# Changing a minibinder against polynucleotide kinase

The target, polynucleotide kinase: MKIATWDIDGVIFLGEDLPGCTPRPNDFIITGRSFEEADETLEMLHERGIHNRVFFNPIPFHKKTRESSGIHKANTIIYLLRNGYDVVYHFEDDPIQEEIIEKMVPEIKVIRINHKNEIELENVRQGER

The starting binder: KKEYVIKLTKEEFQKLLQAFARIALDALDSDDDDDIDIAEQIVKKFLDGAKKNDDIYYFVFEI

In silico complex, binder last:
């Protein structure tokens, strides 16, 4: 069975209470959210009827970075592949994490959901227009 | 070049994102490598054009 993995923030949720995409029941969720956030995160997912297995970031809440979150996700996908799961797609919103995952796991297809980021949102490029 | 902007309601934006993700998921269900490759390309092109900025939702493309 071919499966996908899913980020939470910017993918399943597009903001505070704004719903996004819904994974298939046999897909996995891989989040940069730490174990400290697990109870709240699972409650949010369960309120949407989402009961997929969630792989939380082992790095503590105040120590994680976008880079360390990307490495966590890549390592989790590698773990799943090594355990016989046919991971084909990963849905992500962060371009830094996308790049990291693509470099570490070139055999899967990262699908980036492009929504506003700091550059597009603020229009605050240091090089003016 | 010409860029076109389609402004969307919140609900339209959500439904479009869900629909494009569903294209990829349907390709996985088909278990056909050609469908999987084509679906990736379709979804990437459309999701790259999807934007959200504060409460403004829009889709940007070139013709």

All structures and binding outcomes here were predicted by computer, and none was measured in an assay.

## 1. Ala21Val

Ala21, in the binder's first helix, rested against target Cys21. Given Ala21Val, the mutant was expected to surpass the starting design in binding, and it became the current lead. Valine kept that contact and also reached target Trp6 and Phe91, suggesting that its extra methyl groups filled spare hydrophobic space.

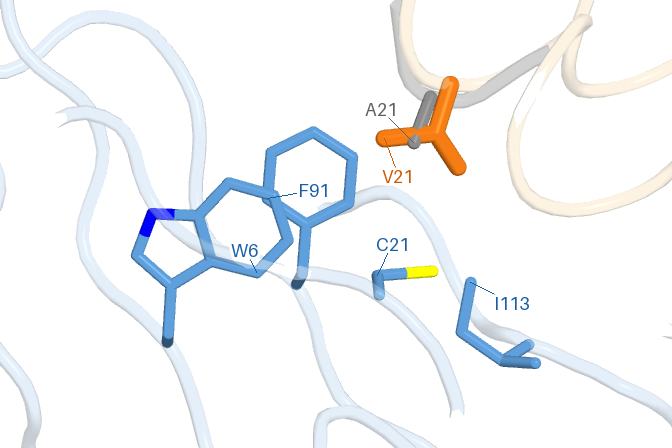
Ala21Val, with the old side chain gray, the new one orange, and target Trp6, Cys21, Phe91 and Ile113 blue. The close-ups each come from a single predicted structure, whose polar contacts are dashed; the text goes by what most predictions agree on, which may be fewer bonds.

## 2. Ala24Glu and Leu47Arg

Binder Ala24 touched target Tyr89, while Leu47, in the binder's second helix, touched target Ile113. Together, the changes were thought to leave the binder far less able to bind. No reliable bound arrangement emerged. Putting charges against hydrophobic surface was probably costly, though either change could have been responsible.

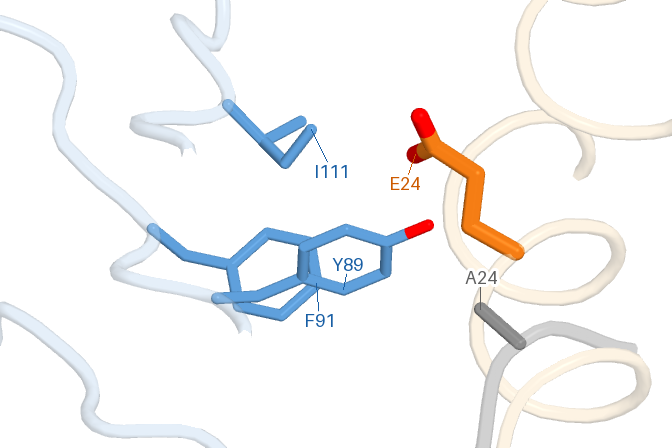
Ala24Glu with target Tyr89, Phe91 and Ile111.

## 3. Leu28Ile and Glu40Lys

The binder's first-helix Leu28 lay against target Arg24, Val88 and Tyr89, and its second-helix Glu40 formed a salt bridge with target Lys109. In the model, this pair made the binder much less sticky. Isoleucine kept leucine's partners, while lysine swapped the bridge for a hydrogen bond to target Val110's backbone. Charge repulsion or isoleucine's different branching may have hurt.

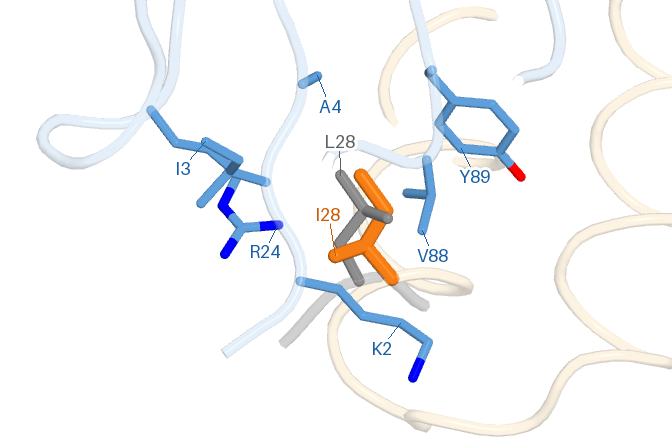
Leu28Ile with target Lys2, Arg24, Val88 and Tyr89.

## 4. Leu25Met and Asp33Glu

The binder's first-helix Leu25 contacted target Trp6, Arg24 and Phe91, and its second-helix Asp33 paired with target Lys2. This mutant was predicted to bind far less avidly than the current lead. Methionine retained leucine's contacts, but binder positions 31 and 33 both lost salt bridges to target Lys2. That loss, or methionine's greater flexibility, could explain the drop.

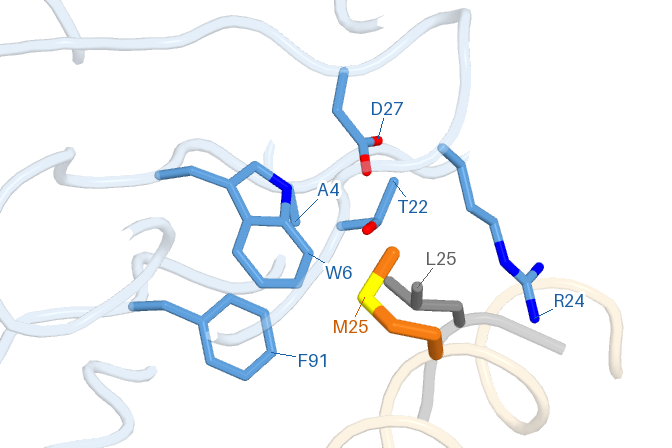
Leu25Met with target Ala4, Trp6, Arg24 and Phe91.

## 5. Gln18Trp and Ala50Leu

The binder's first-helix Gln18 hydrogen-bonded to target Gly20's backbone, and its second-strand Ala50 grazed target Asn114. With both changes, the prediction was for more avid binding, and this became the current lead. Tryptophan lay against target Cys21 and Thr22, while leucine only brushed target Asn114 and His115. Added packing may have helped, but neither change was tested alone.

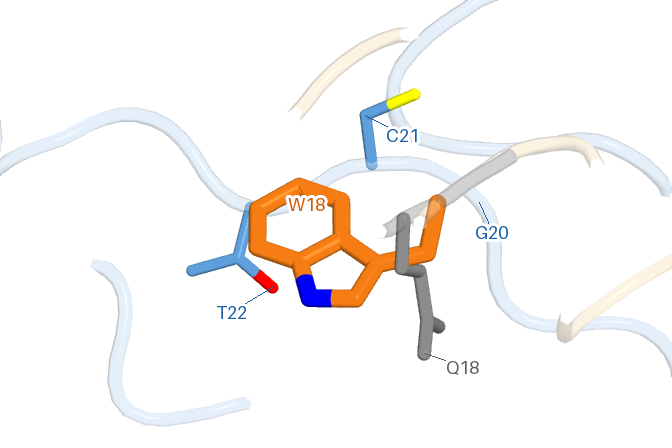
Gln18Trp with target Gly20, Cys21 and Thr22.

## 6. Lys10Phe

The binder's first-helix Lys10 touched target Leu18 and hydrogen-bonded to target Asp17's backbone. The expected effect of Lys10Phe on affinity was negligible, so it was not kept. Phenylalanine met target Leu14 and Leu18, apparently an even trade for the lost contacts.

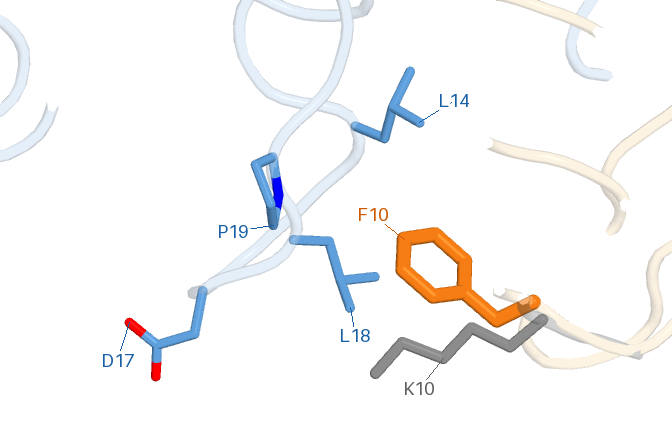
Lys10Phe with target Leu14, Asp17, Leu18 and Pro19.

## 7. Ile36Ala

Ile36, in the binder's second helix, nestled among target Lys2, Tyr89 and Lys109, with its backbone hydrogen-bonded to the tyrosine. Given Ile36Ala, binding was expected to fall far short of the current lead's. Alanine held no steady contact, probably because one methyl group could not span the gap.

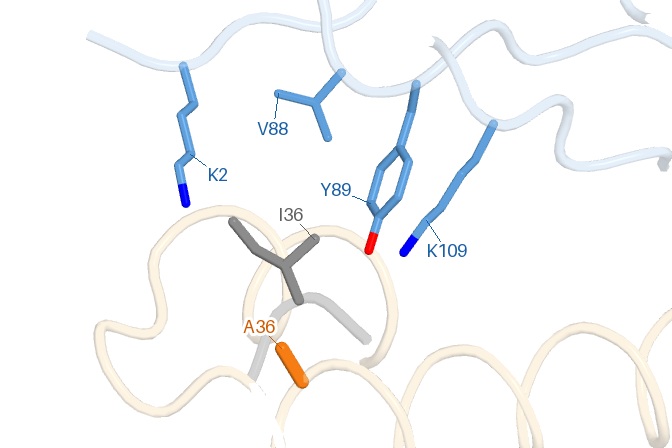
Ile36Ala with target Lys2, Val88, Tyr89 and Lys109.

## 8. Asp37Gln and Asn53Phe

The binder's second-helix Asp37 formed a salt bridge with target Lys109, while its second-strand Asn53 had no steady partner. This mutant was thought less able to bind than the current lead. Glutamine scarcely reached the lysine, and phenylalanine met target Glu118 and Leu121. The lost charge pair may have outweighed the new packing.

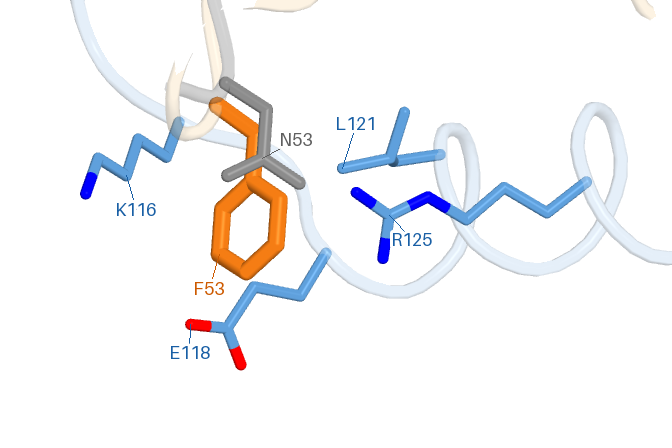
Asn53Phe with target Lys116, Glu118, Leu121 and Arg125.

## 9. Glu3Lys

Glu3, in the binder's first strand, made no lasting target contact. As modelled, Glu3Lys left the binder about as sticky as before, and it was set aside. Lysine gained a salt bridge to target Glu120, perhaps too exposed to water to add much.

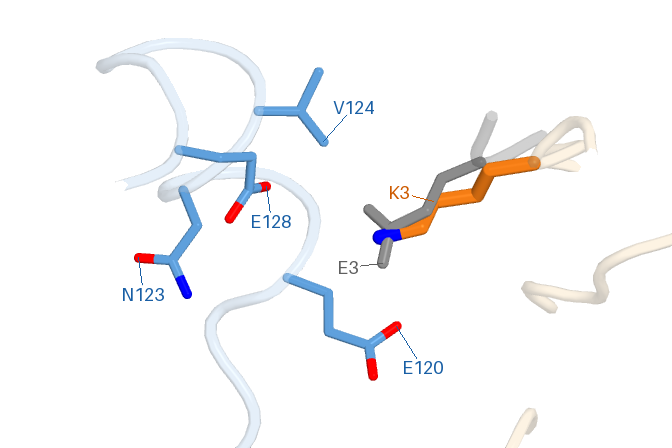
Glu3Lys with target Glu120, Asn123, Val124 and Glu128.

## 10. Lys10Ile and Glu40Tyr

Binder Lys10 contacted target Asp17 and Leu18, and binder Glu40 paired with target Lys109. The mutant was predicted to bind much like the current lead, which stayed in place. Isoleucine still touched target Leu18. Tyrosine lay across target Tyr89, Lys109 and Ile111 and hydrogen-bonded to Val110's backbone, possibly making up for the missing salt bridge.

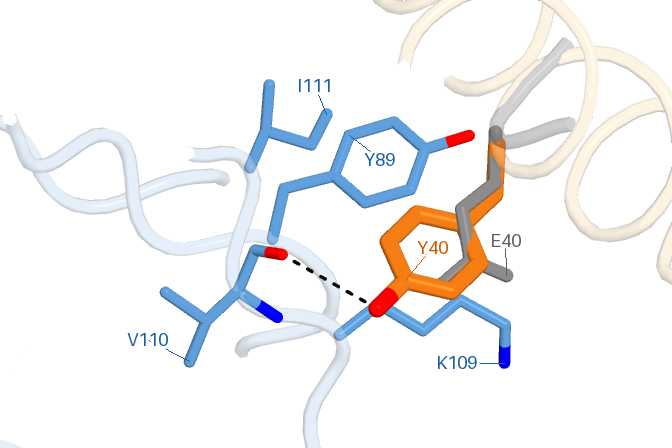
Glu40Tyr with target Tyr89, Lys109, Val110 and Ile111.

## 11. Asp48Asn and Val60Ile

The binder's second-helix Asp48 hydrogen-bonded to target Asn114, and its third-strand Val60 had no steady partner. With these changes, computed binding stayed about the same, and neither was kept. Asparagine preserved the bond and isoleucine found no partner, so the charge at binder position 48 seemed dispensable.

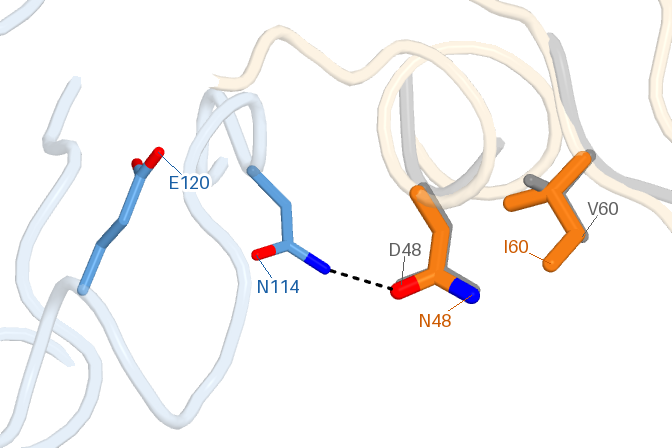
Asp48Asn and Val60Ile with target Asn114 and Glu120.

## 12. Asp29Glu and Val60Glu

The binder's first-helix Asp29 formed a salt bridge with target Arg24, while its Val60 again lacked a partner. Little effect on affinity was expected, and the current lead stood. Binder Glu29 kept the bridge and Glu60 made no steady contact, suggesting that either acid could reach the arginine.

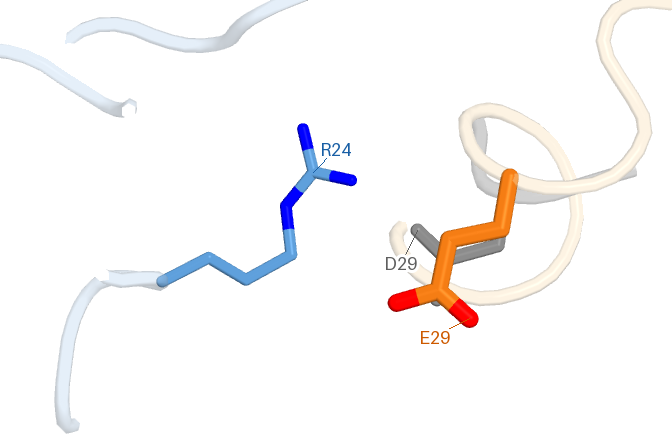
Asp29Glu with target Arg24.

## 13. Ile36Arg

Binder Ile36 sat against target Lys2, Tyr89 and Lys109. Given Ile36Arg, the mutant was expected to fall short of the current lead in binding. Arginine lost that packing and brought positive charge near target Lys2, whose bridges to binder Asp31 and Asp33 disappeared. As with alanine, losing the hydrophobic fit probably mattered.

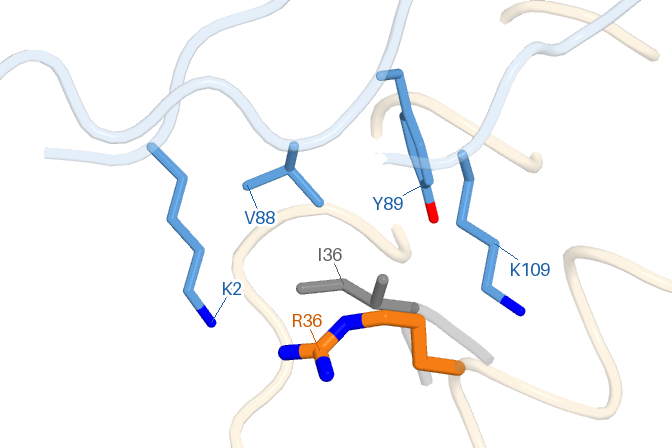
Ile36Arg with target Lys2, Val88, Tyr89 and Lys109.

## 14. Asp48Val

Binder Asp48 made a hydrogen bond to target Asn114. Asp48Val was thought to leave the binder about equally able to bind, and was not carried forward. Valine gave up the bond and leaned on target His115, again suggesting a tolerant position.

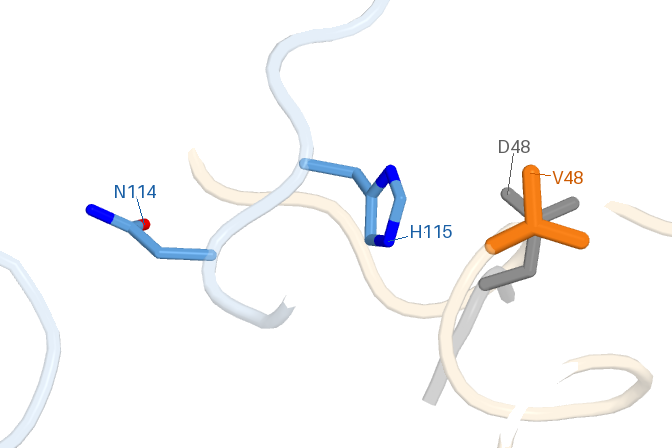
Asp48Val with target Asn114 and His115.

## 15. Gln14Ile and Ala24Val

In the binder's first helix, Gln14 touched target Leu18 and Ala24 touched target Tyr89. In the model, these changes made the binder less sticky. Isoleucine only skimmed the target, while valine added target Ile111. Both mutants that enlarged binder Ala24 fared worse, hinting at limited room, but each carried a second change.

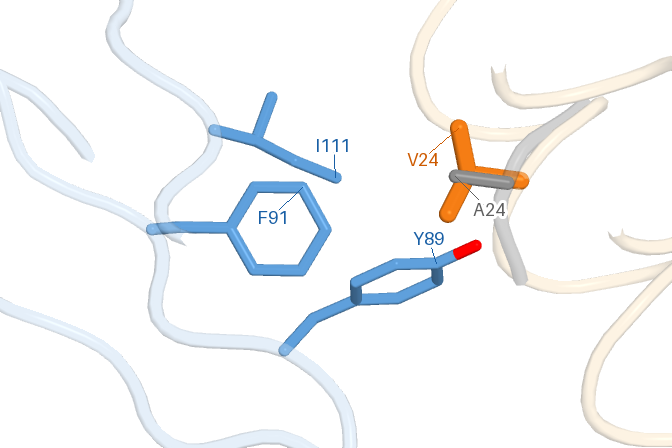
Ala24Val with target Tyr89, Phe91 and Ile111.

## 16. Leu28Trp

Binder Leu28 rested on target Arg24, Val88 and Tyr89. The Leu28Trp mutant was predicted to bind far less avidly than the current lead. Tryptophan also reached target Lys2, Ile3 and Ala4, but binder Asp29, Asp31 and Asp33 all lost their salt bridges. The bulky ring likely pushed these charge pairs apart.

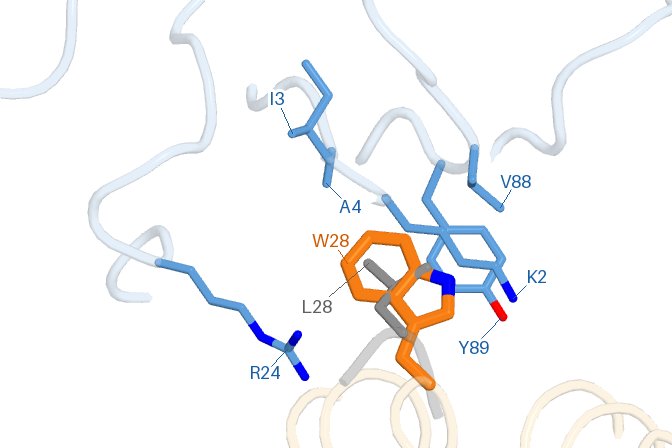
Leu28Trp with target Lys2, Ile3, Ala4, Arg24, Val88 and Tyr89.

## 17. Trp18Gln and Lys44Gln

Binder Trp18 lay on target Cys21 and Thr22. The binder's second-helix Lys44 touched target Ile111 and hydrogen-bonded to target Val110's backbone. With both changes, the binder was expected to bind more avidly, and it became the current lead.

Binder Gln18 regained its bond to target Gly20, and Gln44 bonded to target Arg112's backbone. Nearby, binder Glu40 traded its salt bridge for packing against target Tyr89 and Ile111. A neutral side chain may have suited this target strand better than lysine, although the two changes were not separated.

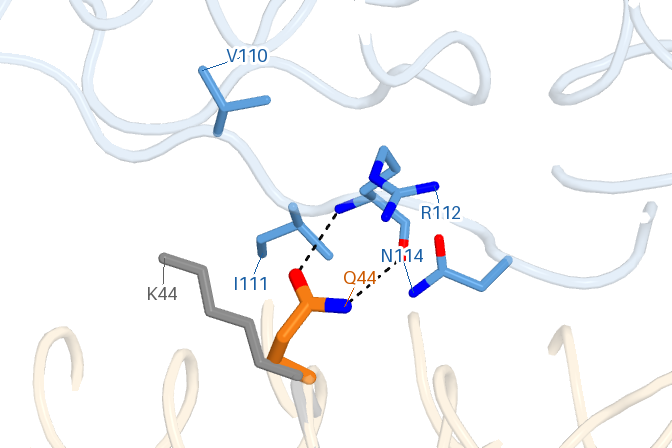
Lys44Gln with target Val110, Ile111, Arg112 and Asn114.

## What this target wants from a binder

The best design carried Ala21Val, Lys44Gln and Ala50Leu, with position 18 back at glutamine. Its interface was modelled confidently, and it was predicted to bind far better than the starting binder.

Its sequence: KKEYVIKLTKEEFQKLLQAFVRIALDALDSDDDDDIDIAEQIVQKFLDGLKKNDDIYYFVFEI

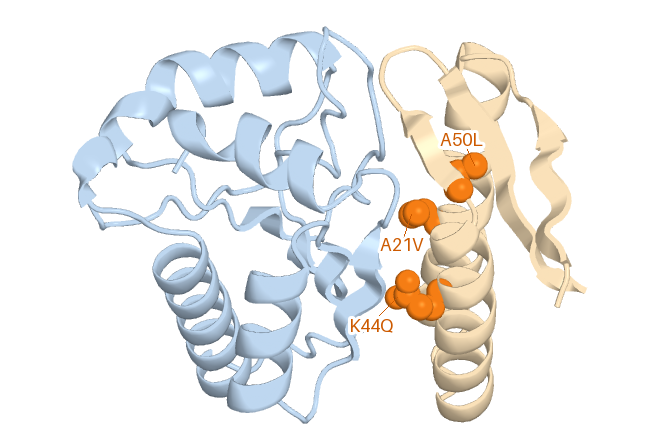
The final complex, with the target pale blue, the binder pale orange, and side chains that differ from the start as orange spheres.

The predictions favored well-fitted aliphatic side chains on the binder's helices: Val21 and Leu25 against target Trp6 and Phe91, and Leu28 and Ile36 around target Tyr89. Single changes supported binder positions 21, 28 and 36 most directly. The case for keeping Leu25 and a small Ala24 rested on paired changes.

Around that core, they favored acids at binder positions 29, 31, 33 and 37, facing target Arg24, Lys2 and Lys109. Binder glutamines at 18 and 44 supplied hydrogen bonds to the target's backbone, while positions 3, 10, 48 and 60 tolerated the substitutions tried.

The predictions argued against shrinking binder Ile36, crowding position 28, or placing positive charge beside the target's lysines. Extra contacts often brought no predicted gain, especially when they cost existing salt bridges.